Side-chain swaps in a minibinder against a MerR-type domain

A lone tyrosine, set in a helix among arginines, marked the binding site on the target, an HTH merR-type domain-containing protein from Actinomycetes. Every structure and binding outcome described here was computed, and none was measured.

The target sequence was: MTDDSLPRSARGVYGISVTSELSGIAPQTLRLYERRGLLRPSRTHGGVRRYSDDDLRRLKRISELVSQGVNLAGIARILDLENRNTQLESDHTQLQSEYAKLKAGRKRASRTTAGQKGRSSGHGGRREDPASRRGT

The 71-residue minibinder started as: SPITLSEFLAAVARKVRQLQGLEDEPNDEEDEKNPAVVKALEEGHNMYTSLKAAGNDLNAGAEIFLERLAQ

Predicted structure:
Amino acid sequence: MTDDSLPRSARGVYGISVTSELSGIAPQTLRLYERRGLLRPSRTHGGVRRYSDDDLRRLKRISELVSQGVNLAGIARILDLENRNTQLESDHTQLQSEYAKLKAGRKRASRTTAGQKGRSSGHGGRREDPASRRGT
Amino acid sequence: SPITLSEFLAAVARKVRQLQGLEDEPNDEEDEKNPAVVKALEEGHNMYTSLKAAGNDLNAGAEIFLERLAQ
């Protein structure tokens, strides 16, 4: 039974051999990266590693940094900073959306109050009837 | 042609196993639990990236690293 609560890209699909073939990274190096916290593949009930499309994307990024001569500690820091930046961008977008909804709500409320005031002015244009006391 | 990182780290693991009197054939699960192999792989990875950053000879550096494991 697949875990449908995860996005497709985060679901562990690939075994270590397939992941090695797709990434060009030997299995023992994949295990090294996991041990160093650069990667956290899911596990089956039997403890077998399953890598996701997100894991493959992260491995591509690791390979790029290796090719630039960045050591393991530097790679870990860069990946952490990149993740934090992505989260901050997402948070900022969410906040902008919530601010826009608040402004729209306030603008609607202000227009409704002005409309009621305008109807009340038109309504209250009757100086009602001091003469009703004299109606005799 | 310059040694790749994957080729180098495979050679590191084999060398550590040889020094410990173990079989030459790779066993990824046993290597994962072998502290000497794990340590040598981390050190080798860092040395490899240092050589890349400096533009130094990868093959020469790999040979020196493997020789030093025997000491």

The binder's first helix reached target Gln28 and Thr29, and its second set acidic side chains against target Arg31 and Arg49. Its third ran past the tyrosine, Tyr33, to the target stretch from Val66 to Leu72, where a helix gave way to a loop. Each mutant carried one swap in the binder and was compared with the incumbent, the best design up to that point.

The first mutant changed lysine 52 to isoleucine in the third helix, where the lysine had rested against target Ser67. Predicted affinity following this swap turned out far higher, and the mutant became the incumbent. Ile52 lay against both Ser67 and Gly69 of the target. A compact nonpolar side chain probably covered this helix end better than a flexible, charged one.

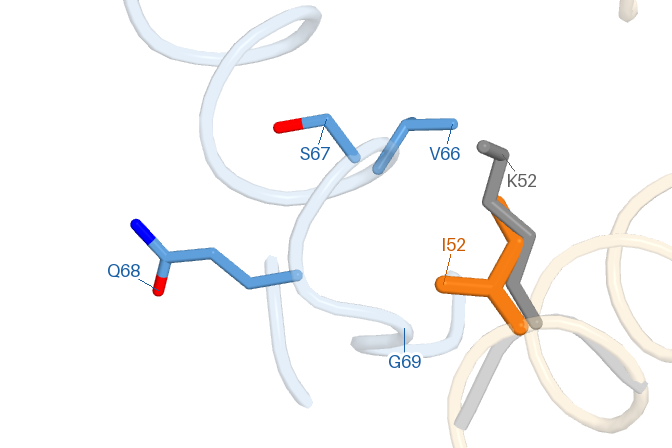
Lysine 52 to isoleucine is shown with the old side chain in gray, the new one in orange, and target Val66, Ser67, Gln68 and Gly69 in blue. Only one of the repeated predictions is pictured each time, with dashes for its possible hydrogen bonds; the description keeps to bonds found in a majority of the models.

Leucine 9 to glutamine altered a first-helix residue that had leaned on target Thr29. In this mutant, modelled binding was diminished, so Leu9 stayed. The glutamine only grazed target Gln28, Thr29 and Leu32, suggesting that a polar amide could not replace the leucine's nonpolar packing.

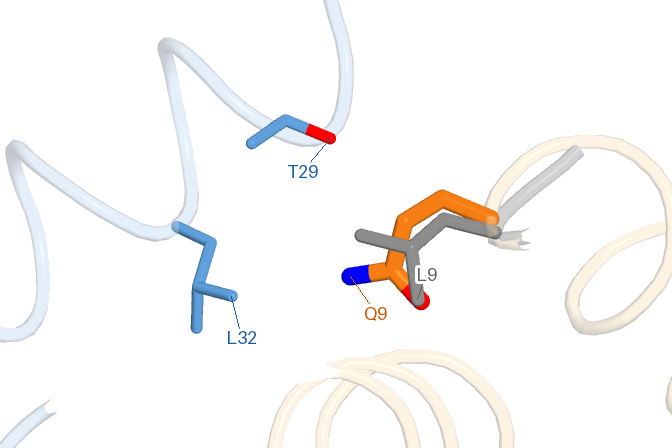
Leucine 9 to glutamine is shown beside target Thr29 and Leu32.

Glutamate 32 to tryptophan replaced a second-helix residue that had formed salt bridges with target Arg31 and Arg49. According to the prediction, the mutant bound about as well as the incumbent, which was retained. Trp32 lost the salt bridges but still lay against Arg31, while binder Ile52 gained contact with target Val66. Packing may have made up for the missing charge pairing.

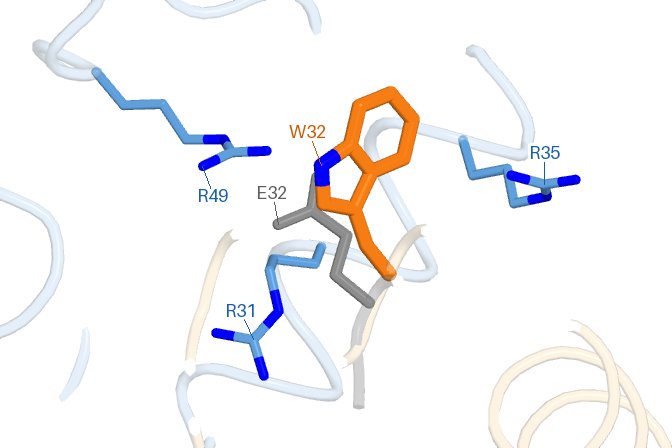
Glutamate 32 to tryptophan is shown with target Arg31, Arg35 and Arg49.

Alanine 53 to methionine lengthened a third-helix side chain that had touched target Gly69. Computed binding resembled that of the incumbent, and the swap was set aside. Methionine likewise met only Gly69, so its extra length apparently found nothing useful.

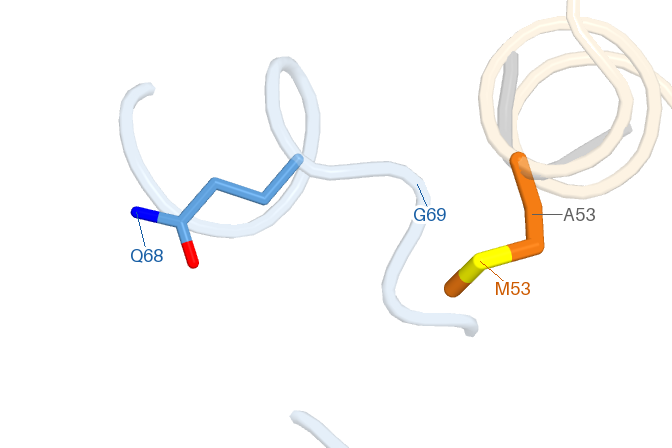
Alanine 53 to methionine is shown near target Gln68 and Gly69.

Isoleucine 52 to valine trimmed a carbon from the side chain covering target Ser67 and Gly69. With this swap, the binder was expected to bind less avidly, and Ile52 remained. Valine reached the same residues, so the contacts alone did not explain the loss, though the smaller group may have fitted less snugly.

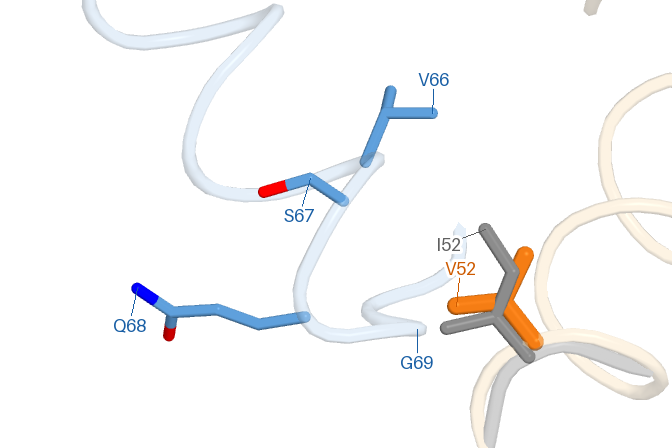
Isoleucine 52 to valine is shown against target Val66, Ser67, Gln68 and Gly69.

Glutamate 30 to alanine removed a second-helix charge that had made no lasting contact with the target. Predicted affinity turned out essentially unchanged, and the incumbent stood. The alanine also stayed clear of the target, which probably accounted for the indifference, although elsewhere binder Glu42 came to touch target Arg36.

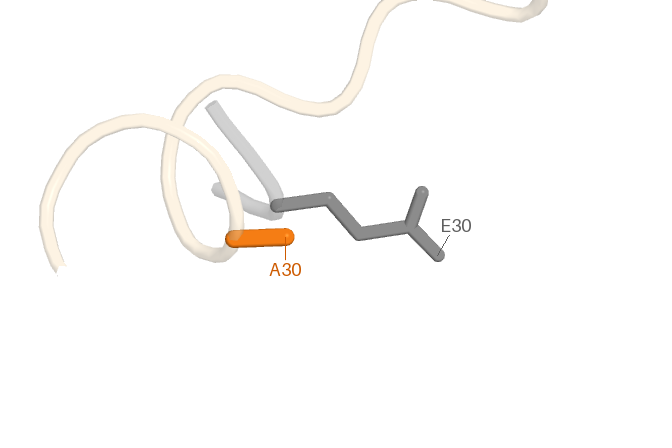
Glutamate 30 to alanine is shown with no target residue near enough to draw.

Alanine 10 to glutamine enlarged a first-helix residue that had just brushed target Gln28. In this mutant, modelled binding was preserved, and the swap was not carried forward. Gln10 reached target Ala26, but that contact seemed to add little.

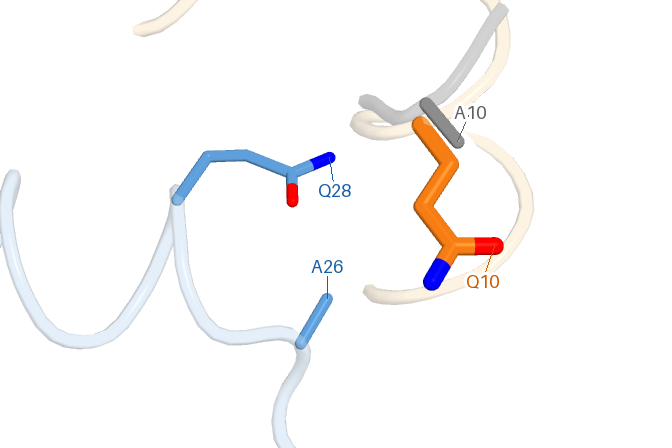
Alanine 10 to glutamine is shown beside target Ala26 and Gln28.

Glutamate 23 to proline fell in a binder loop, where the glutamate had no steady partner on the target. According to the prediction, this mutant bound better than the incumbent, and it took over, carrying Pro23 along with Ile52. Proline had no steady partner either, so contacts did not explain the gain. Its ring restricts the backbone and may have steadied the loop in a suitable shape.

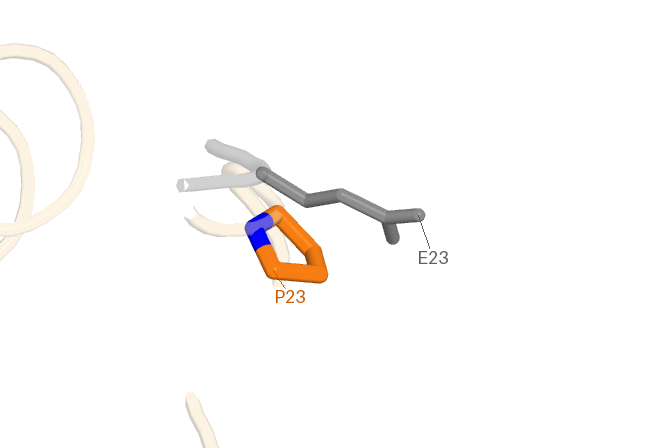
Glutamate 23 to proline is shown with no target residue within drawing distance.

Isoleucine 52 to arginine put a long, positive side chain where isoleucine had met target Ser67 and Gly69. Computed binding trailed far behind that of the incumbent, and the swap was dropped. Arg52 touched Ser67 and hydrogen-bonded to its backbone but no longer reached Gly69, while binder Asn46 lost its packing against target Leu72. As with lysine, a flexible charged group seemed a poor substitute for nonpolar bulk, even with a hydrogen bond added.

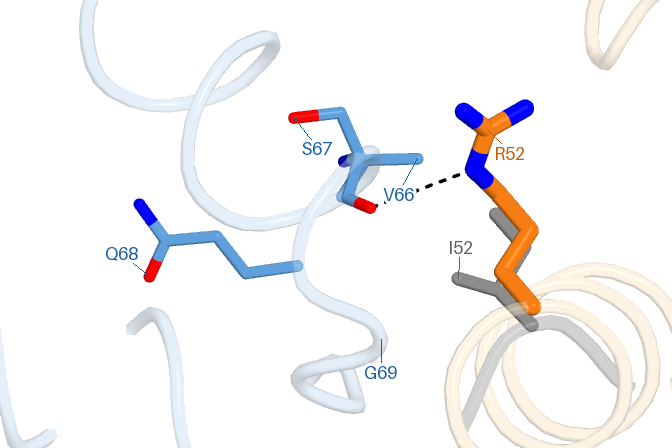
Isoleucine 52 to arginine is shown with target Val66, Ser67, Gln68 and Gly69.

Glutamate 42 to lysine reversed a charge in the third helix. In the incumbent, the glutamate lay against target Leu32 and Arg36 and formed a salt bridge with the latter. With lysine, the binder was expected to bind far less avidly, so Glu42 was kept. Lys42 left Leu32 and sat close to the positive Arg36, probably turning attraction into repulsion. Binder Asn46 again lost its packing against target Leu72, and a salt bridge gained between binder Glu32 and target Arg31 did not compensate.

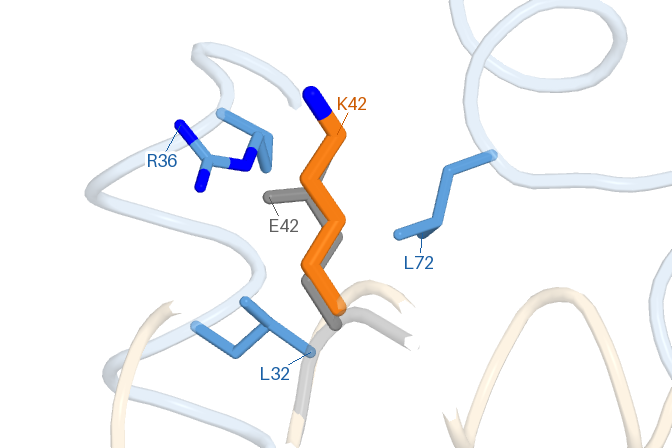
Glutamate 42 to lysine is shown among target Leu32, Arg36 and Leu72.

Threonine 49 to tryptophan changed a third-helix residue that had nestled against target Val66, Gly69, Val70 and Asn71. Predicted affinity turned out far lower, and the incumbent held. The mutant could not be placed on the target with confidence, leaving its contacts unknown. The large indole ring plausibly had no room against the loop.

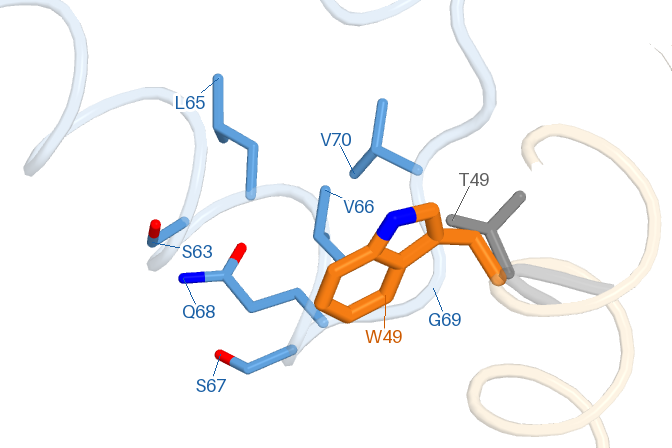
Threonine 49 to tryptophan is shown laid onto the earlier design's pose, with target Ser63 and Leu65 through Val70.

Isoleucine 52 to alanine left a methyl group in place of the side chain spanning target Ser67 and Gly69. In this mutant, modelled binding was greatly diminished, and Ile52 stayed. Alanine made no persistent target contact, and binder Thr49 lost target Asn71. Binder Glu32, Leu41 and His45 gained contacts with target Arg31, Leu32 and Val66, respectively, without rescuing it. Together with valine, the result suggested that the penalty grew as nonpolar bulk was removed.

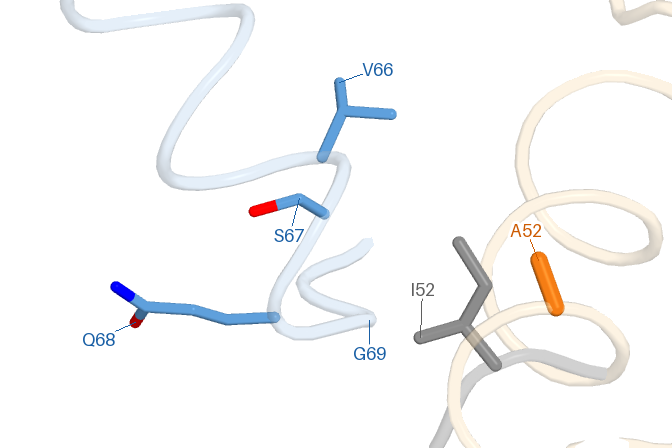
Isoleucine 52 to alanine is shown opposite target Val66, Ser67, Gln68 and Gly69.

Threonine 49 to asparagine offered an amide to the threonine's target neighbors, Val66, Gly69, Val70 and Asn71. According to the prediction, the mutant bound far worse than the incumbent, and it was discarded. No reliable arrangement of the complex emerged. Since asparagine is only modestly larger than threonine, its failure alongside tryptophan suggested that the small, branched shape mattered.

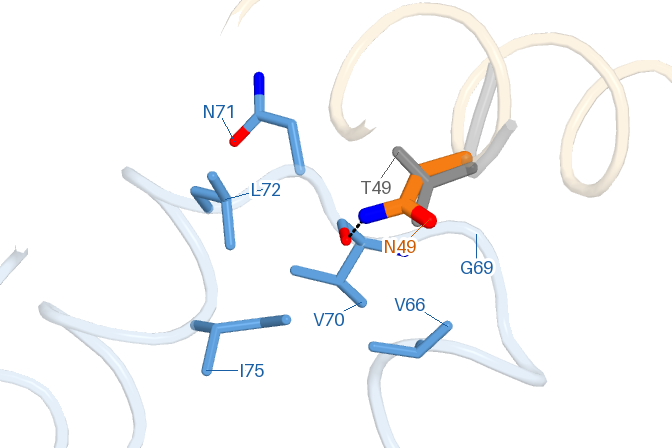
Threonine 49 to asparagine is shown with target Val66, Gly69, Val70, Asn71, Leu72 and Ile75.

Histidine 45 to phenylalanine exchanged rings in the third helix. The histidine had sat among target Leu32, Tyr33 and Leu72, hydrogen-bonding to the tyrosine. Computed binding resembled that of the incumbent, which kept His45. Phenylalanine lost the hydrogen bond but retained those neighbors and added target Val66, Asn71 and Ile75. Binder Glu32 also gained a salt bridge to target Arg31, and binder Ile52 reached Val66. Broader packing may have balanced the lost bond.

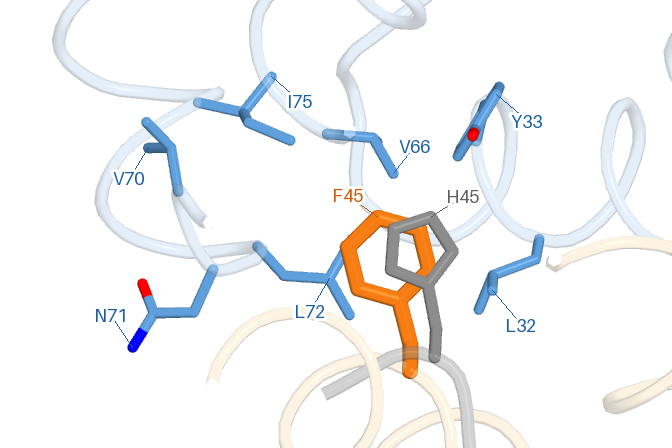
Histidine 45 to phenylalanine is shown among target Leu32, Tyr33, Val66, Val70, Asn71, Leu72 and Ile75.

Serine 6 to aspartate added a charge to the first helix, where the serine had skimmed target Gly24, Ile25 and Ala26. With this swap, the binder was expected to bind more avidly, and the mutant became the incumbent. Asp6 pressed against Ala26 and hydrogen-bonded to its backbone and to target Thr29, although binder Thr49 lost contact with target Asn71. The carboxylate probably suited this spot at the start of a target helix, since helix starts expose backbone NH groups and favor negative charge.

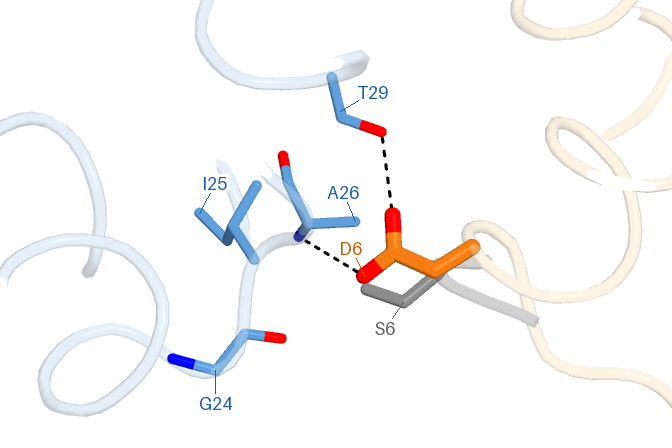
Serine 6 to aspartate is shown beside target Gly24, Ile25, Ala26 and Thr29.

Leucine 51 to methionine changed a third-helix residue with no regular target contact. Predicted affinity turned out about the same, and Leu51 remained. Methionine did not engage the target either, and such a conservative exchange probably disturbed little.

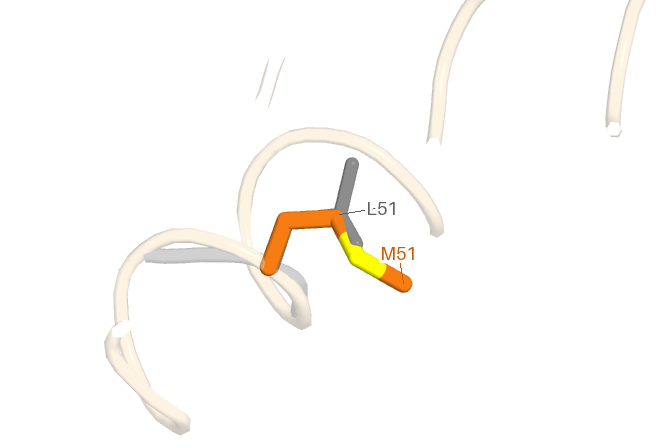
Leucine 51 to methionine is shown with no target residue close enough to include.

The best design overall combined Asp6, Pro23 and Ile52. It was predicted to bind far better than the start, with a confidently modelled interface.

Its sequence was: SPITLDEFLAAVARKVRQLQGLPDEPNDEEDEKNPAVVKALEEGHNMYTSLIAAGNDLNAGAEIFLERLAQ

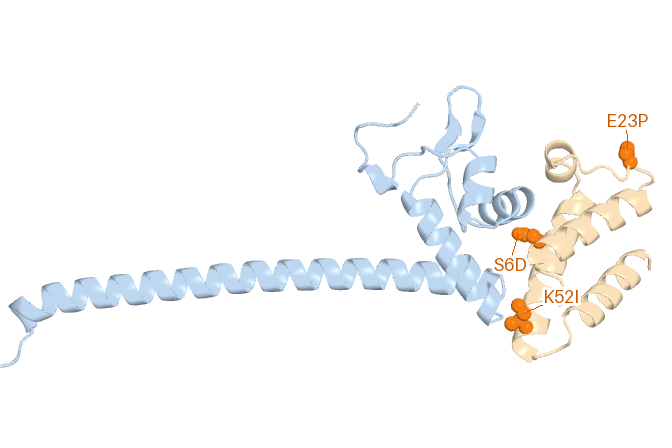
The whole final complex is shown with the target in pale blue, the binder in pale orange, and the side chains that differ from the start as orange spheres.

The predictions favored a binder whose third helix fitted closely against the target's Val66 to Leu72 stretch. Binder position 52 wanted the nonpolar bulk of isoleucine, position 49 a small, branched threonine, and position 42 a glutamate facing target Arg36. Position 45 accepted either histidine or phenylalanine beside target Tyr33. In the first helix, the predictions preferred aspartate at position 6 for hydrogen bonding and leucine at position 9 for packing, and away from the interface they preferred proline at position 23.

The swaps tried at binder positions 10, 30, 32, 51 and 53 made little predicted difference. The changes to avoid, by the same predictions, were smaller or positively charged residues at 52, tryptophan or asparagine at 49, a positive charge at 42, and a polar amide at 9.